The starting design is a 66-residue minibinder that lays its second helix across an Hpt domain-containing protein from Thalassomonas, with its first helix touching one edge of the site.

Target sequence: MLDLYMQQSRLYLDEISAAVTEDSQDKWQDRCHKMKGAAGSIGLKQLHAKLVVAEKFTEGQNQKRQLLTEILALNDSAVAAFKSWLEQL

Starting binder: SELKELMREMVEYLKKIREAGHPEISEFYEFFLMSVFFRHQSGEDEEELEAELSERLEEFVEILEN

Folding the sequences together gives this model.
Amino acid sequence: MLDLYMQQSRLYLDEISAAVTEDSQDKWQDRCHKMKGAAGSIGLKQLHAKLVVAEKFTEGQNQKRQLLTEILALNDSAVAAFKSWLEQL
Amino acid sequence: SELKELMREMVEYLKKIREAGHPEISEFYEFFLMSVFFRHQSGEDEEELEAELSERLEEFVEILEN
Repeated sequence: MLDLYMQQSRLYLDEISAAVTEDSQDKWQDRCHKMKGAAGSIGLKQLHAKLVVAEKFTEGQNQKRQLLTEILALNDSAVAAFKSWLEQL
Repeated sequence: SELKELMREMVEYLKKIREAGHPEISEFYEFFLMSVFFRHQSGEDEEELEAELSERLEEFVEILEN
């Protein structure tokens, strides 16, 4: 049902993942910034706050991969909560 | 709560808009509904959210009538 945010967030999250694999700080920062905007626009405060930190993060791939795992978990949890609420209507 | 009732009404209108052949309009308002849900969970003022929902519901009536 919520295709617009899901499509937009999937695109940015896939590119963040690619930035980790490519070891590209520029791509990491740019895509985290864009995902931060999407999360902020929809009101996902915890996800937005995590991305504020992640966007400025300059450590290595393993630490970035851990950050991405946390970002994915926050996004998945938010989407699941909304879908669960819709099913209860 | 009045907010919850307005959100239910929004869901019903989204269903009608989609059935009327306007899925792109429905997708836009689905994004808005998702935003209201998360803003409420984050503690945003219910009266402000209710006003925004009421305004969007009025837009639905205009769309369906035209």

The binder's Phe31, Met34, Phe37 and Phe38 cover a mostly hydrophobic surface that includes the target's Tyr5, Ile42, Phe82 and Trp85. From the first helix, Met7 and Val11 reach target Trp85 and Leu89. All structures and binding outcomes here come from prediction and scoring of the complex, not from measurement. Each mutant is built on, and compared with, the best design so far, called the reference.

What does F37Y/F38M do? Binder Phe37 rests against target Ala81, Phe82 and Trp85, and Phe38 against Ile42, Leu44, Ala78 and Phe82. The mutant ranks worse. It cannot be placed reliably on the target, so its contacts are unknown. Losing the ring at position 38 may loosen the packing, though both residues changed together.

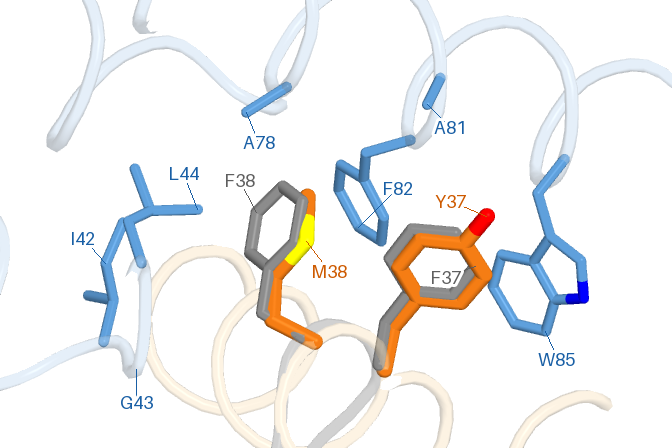
F37Y/F38M near target Ile42, Phe82 and Trp85, with old side chains gray, new ones orange and target residues blue. In every panel, a dashed line is a polar contact in that particular model; the text follows the consensus of the predictions, so the two can differ.

Does the length of binder Glu30, which touches target Met1, matter? Shortening it with E30D leaves the ranking about the same. Aspartate keeps both the charge and the Met1 contact, which probably explains why. The starting design remains the reference.

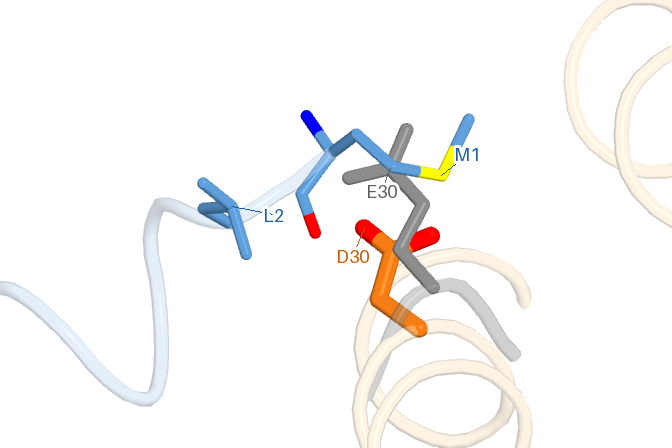
E30D beside target Met1 and Leu2.

What about E30D/F37Y, which shortens the acid by target Met1 and adds a hydroxyl to the ring on Ala81, Phe82 and Trp85? The pair is level with the reference and is not kept. Asp30 still touches Met1 and Tyr37 holds Phe82 and Trp85, although Ala81 drops away and binder Phe38 loses Ile42. Tyrosine seems tolerable, making F38M the likelier culprit earlier.

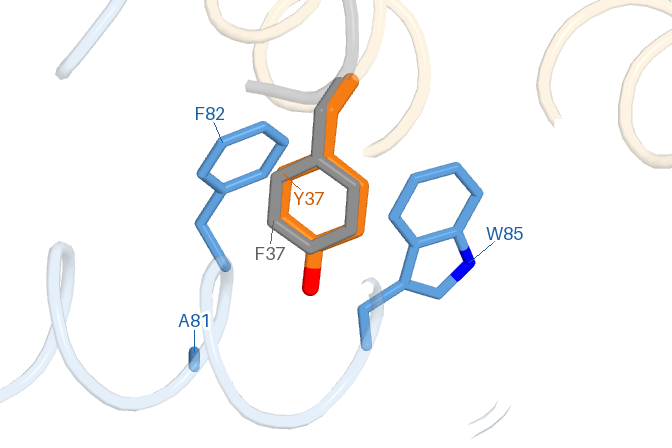
F37Y with target Ala81, Phe82 and Trp85.

Can arginine stand in for binder Met7, which lies against target Trp85? M7R is a poorer predicted binder. No dependable docked arrangement emerges, so there are no contacts to explain the drop.

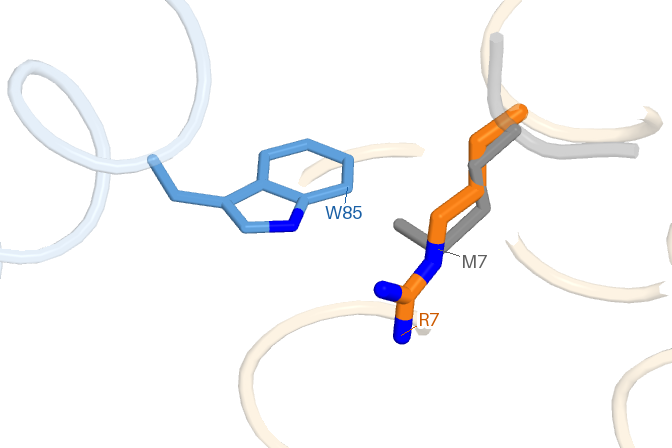
M7R next to target Trp85.

How does leucine do in place of binder Phe37, on target Ala81, Phe82 and Trp85? F37L ranks far worse, and its placement is uncertain. Since tyrosine was tolerated, this spot appears to need a broad aromatic ring, with hydrophobicity alone falling short.

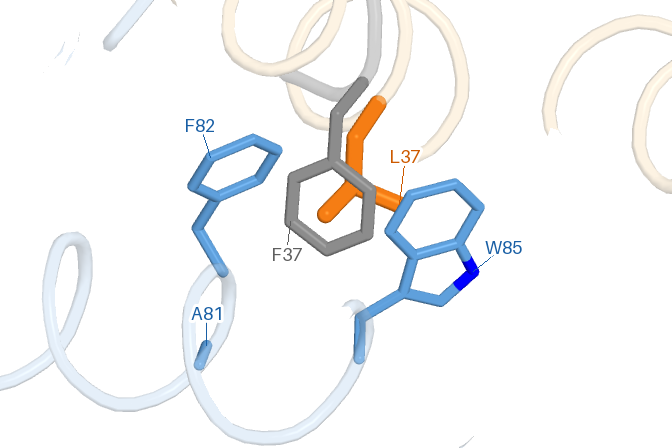
F37L facing target Ala81, Phe82 and Trp85.

What happens with F37P/F38W, which replaces both binder rings spanning target Ile42, Phe82 and Trp85? It underperforms in silico, with no trustworthy binding position. Proline can disrupt a helix and tryptophan may be too bulky, but their effects cannot be separated.

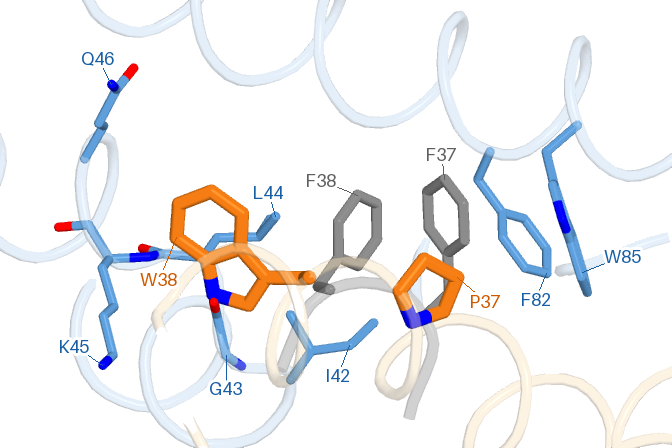
F37P/F38W laid onto the earlier design's pose, near target Ile42, Leu44, Phe82 and Trp85.

How does M7K/S35T fare, given that binder Met7 touches target Trp85 and Ser35 touches Ile42? It ranks about the same, so the reference stays. Lys7 lies along Trp85 and hydrogen bonds to the backbone of Trp85 and Gln88, while Thr35 keeps Ile42. Binder Met34 loses target Leu2, and the gains and losses may simply cancel.

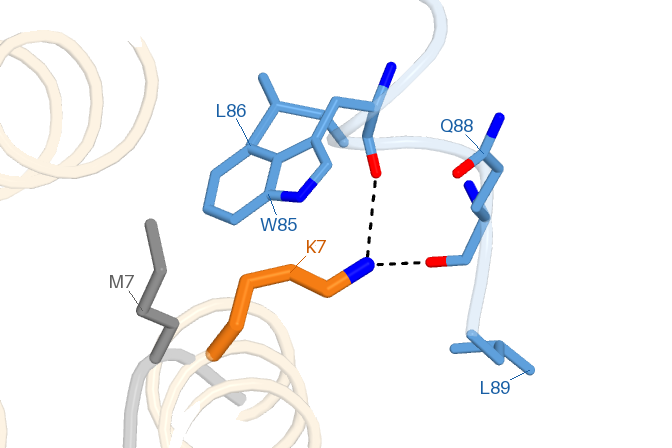
M7K among target Trp85, Leu86, Gln88 and Leu89.

What if binder Glu30, against target Met1, becomes histidine? E30H outperforms the reference in silico and takes its place. His30 hydrogen bonds to target Asp3 and contacts both Asp3 and Phe82. Nearby, binder Glu27 picks up Met1, and Met34 trades Leu2 for Met6. A largely neutral ring plausibly suits this acidic and aromatic neighborhood better than glutamate or aspartate does.

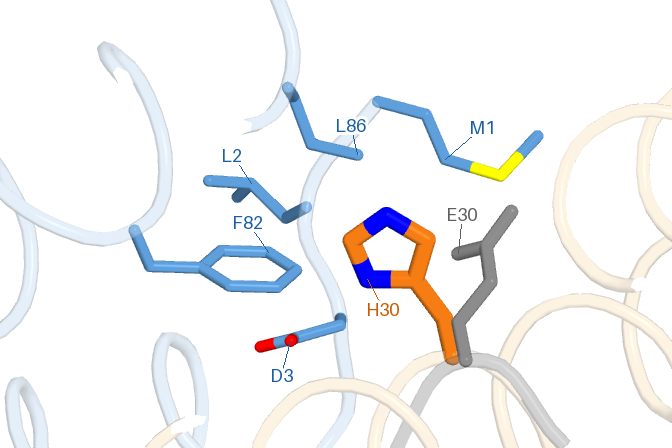
E30H with target Met1, Asp3 and Phe82.

With His30 in place, what does M7K alone do to the binder's contact with target Trp85? The mutant is far inferior by the score. Lys7 keeps Trp85 and makes the same backbone hydrogen bonds as before, but packing shifts elsewhere: binder Val11 loses Leu89, Phe38 loses Phe82, Met34 swaps Met6 for Val79, and Leu33 gains Leu86. That rearrangement may be the cost, suggesting that lysine's effect depends on the surrounding sequence.

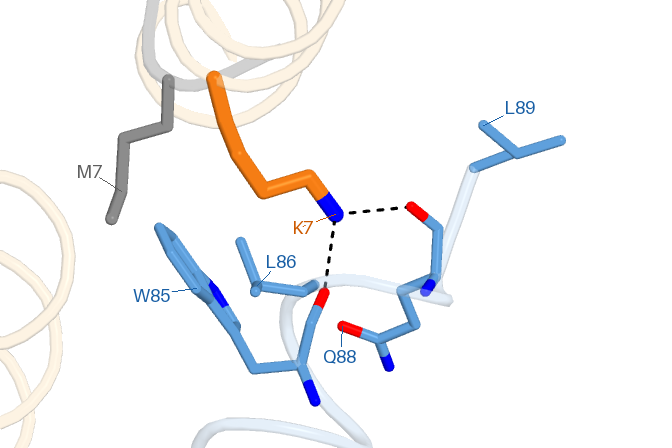
M7K near target Trp85, Gln88 and Leu89.

And M7K/E27D, which alters both the methionine on target Trp85 and the glutamate on target Met1? It ranks far worse. Lys7 again bonds to the target backbone, but Asp27 only grazes the target's N-terminus. Binder Val11 loses Leu89, and His30 and Leu33 lose Phe82. The new hydrogen bonds apparently do not repay the lost packing.

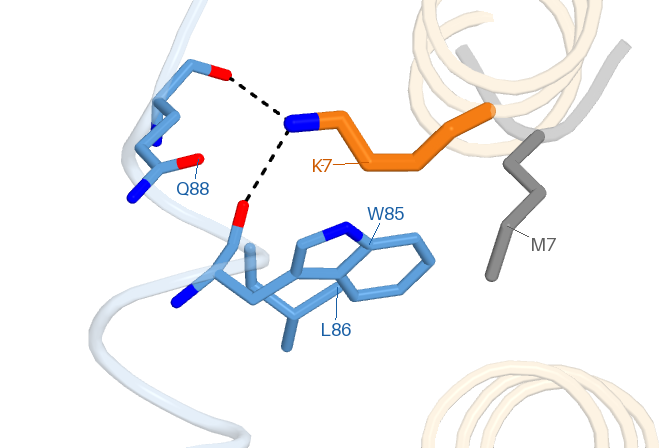
M7K beside target Trp85, Leu86 and Gln88.

What comes of F37V/S42N? Binder Phe37 sits on target Ala81, Phe82 and Trp85, and Ser42 meets Lys45. The result is a much poorer predicted binder, with no reliable placement. A small, branched valine would be expected to fill the ring's space badly, in line with F37L, though S42N may contribute.

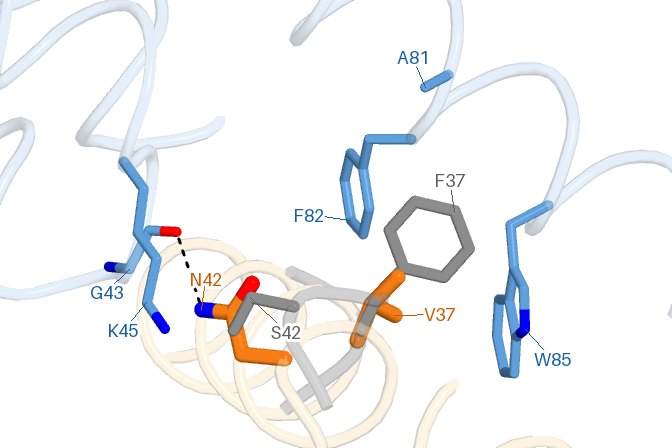
F37V/S42N with target Lys45, Ala81, Phe82 and Trp85.

Where does H30Q/M34I land? Binder His30 engages target Asp3 and Phe82, while Met34 touches Met6, Ile42 and Phe82. The mutant roughly ties the reference and is not adopted. Gln30 moves to target Leu2, and Ile34 retains Ile42 and Phe82. Binder Val11 and Leu33 also shift onto Leu2, perhaps making up for the contacts given up.

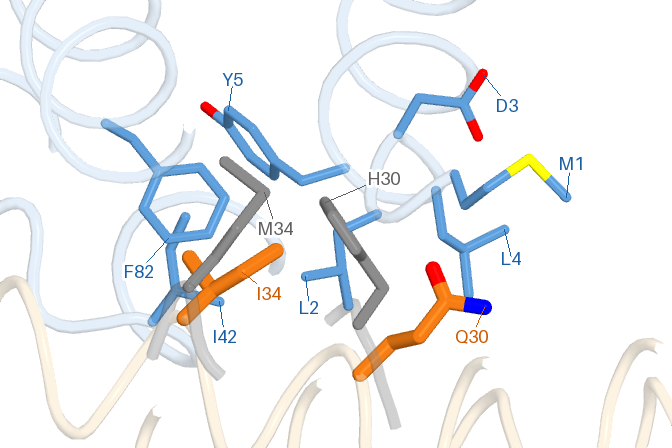
H30Q/M34I near target Leu2, Asp3, Ile42 and Phe82.

What does a hydroxyl do on binder Phe31, which nestles against target Leu4, Tyr5 and Ile42? F31Y is a better predicted binder and becomes the reference. Tyr31 preserves that packing and adds a hydrogen bond to target Ser41. This is the likely source of the gain, which comes even though binder His30 loses its hydrogen bond to Asp3.

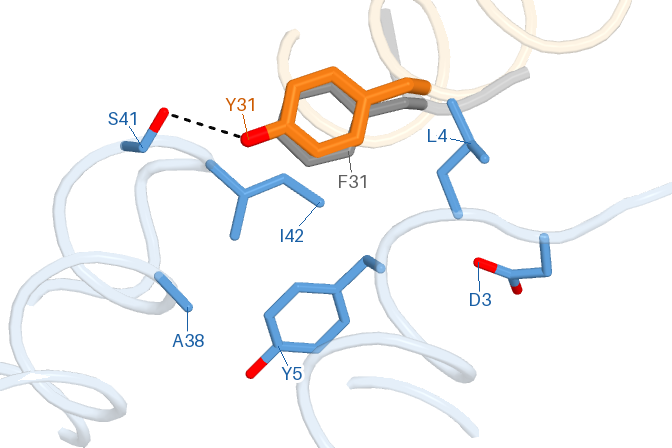
F31Y with target Leu4, Tyr5, Ser41 and Ile42.

How about L14H, at a binder leucine that only brushes target Met1? It is inferior by the score. His14 makes fuller contact with Met1, so the contacts do not explain the result. Leucine may serve the binder's own fold better.

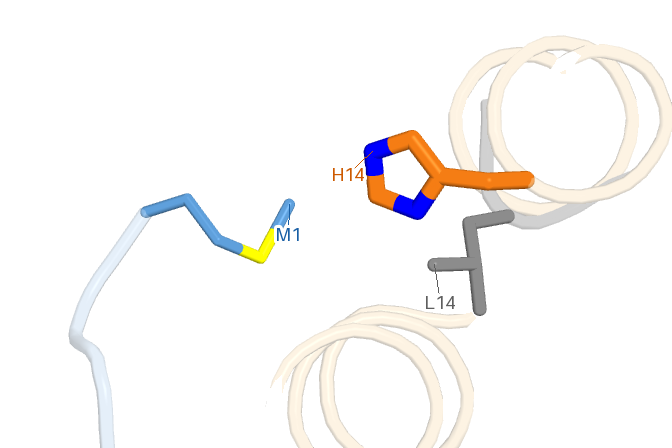
L14H next to target Met1.

Does L3R/K4E matter, when neither binder Leu3 nor Lys4 consistently touches the target? The mutant ranks better, and both mutations are carried forward. Arg3 still has no stable contact and Glu4 merely skims target Trp85, while binder Val11 now reaches Trp85. An indirect adjustment of the first helix is possible, but neither mutation can be credited alone.

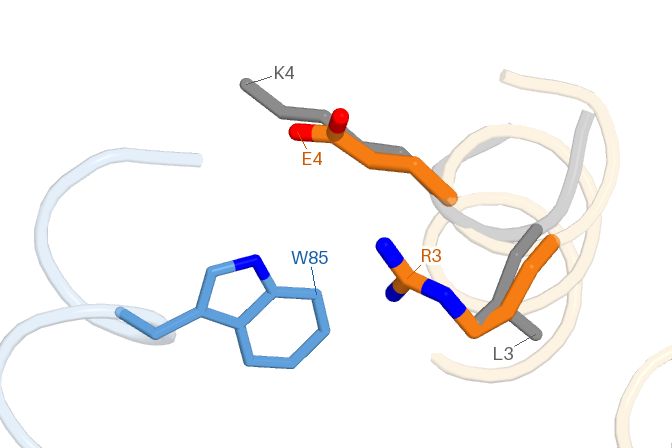
L3R/K4E with target Trp85.

What is the effect of M7L/S35I? Binder Met7 lies on target Trp85, and Ser35 now both touches Ile42 and hydrogen bonds to its backbone. This pair underperforms badly in silico. Leu7 and Ile35 keep their packing partners, but that hydrogen bond disappears, binder Arg8 loses Leu89, and Glu27 loses Leu2 and Leu4. New contacts from binder His30 to Leu86 and Arg39 to the Ser41 backbone seem not to compensate. Either mutation could be responsible.

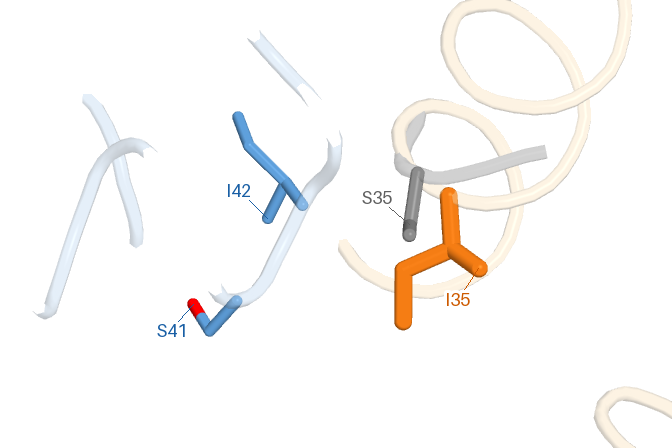
S35I beside target Ser41 and Ile42.

How does M7K behave on this reference, where the methionine still rests on target Trp85? It is a far poorer predicted binder. Lys7 touches Trp85 without the backbone hydrogen bonds, binder Val11 loses Trp85, and Glu27 takes over Met1 from His30. Lysine may again be unsettling the packing around it.

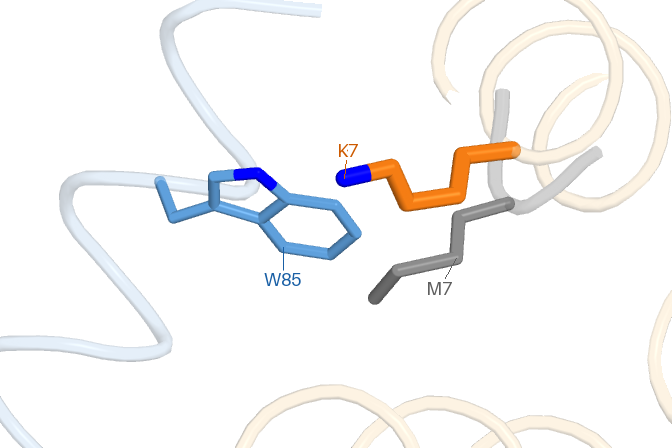
M7K against target Trp85.

The best design overall is L3R/K4E/E30H/F31Y, which ranks far better than the start and has a confidently predicted interface.

Final binder: SEREELMREMVEYLKKIREAGHPEISEFYHYFLMSVFFRHQSGEDEEELEAELSERLEEFVEILEN

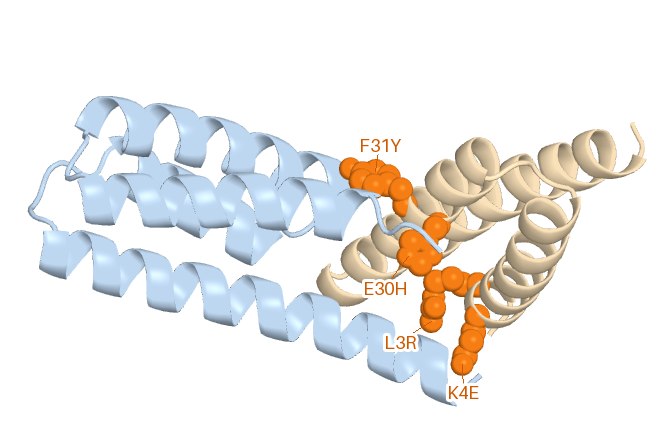
The whole final complex, with the target pale blue, the binder pale orange and side chains that differ from the start as orange spheres.

For this target, the predictions favor a helix that presents large hydrophobic side chains to Tyr5, Ile42, Phe82 and Trp85. Binder positions 31, 34, 37 and 38 carry that core. Position 37 wants an aromatic ring: phenylalanine serves and tyrosine seems tolerated, whereas every mutant with leucine, valine or proline there ranks lower. Phe38 is best retained, although it was only changed alongside position 37. Position 34 takes methionine or, in one paired mutant, isoleucine.

Around the core, the predictions favor polar groups that come with good packing. Tyrosine at binder position 31 reaches target Ser41 while covering Tyr5 and Ile42, and histidine at 30 suits Asp3 and Phe82 better than an acid does. A small hydroxyl-bearing residue looks safest at 35, next to the target's Ile42 backbone.

On the binder's first helix, the predictions favor Met7 and Val11 against target Trp85, leucine over histidine at 14, and the Arg3 and Glu4 pair. Avoid a positive charge at position 7, where such mutants at best break even and usually rank lower, even when they add hydrogen bonds.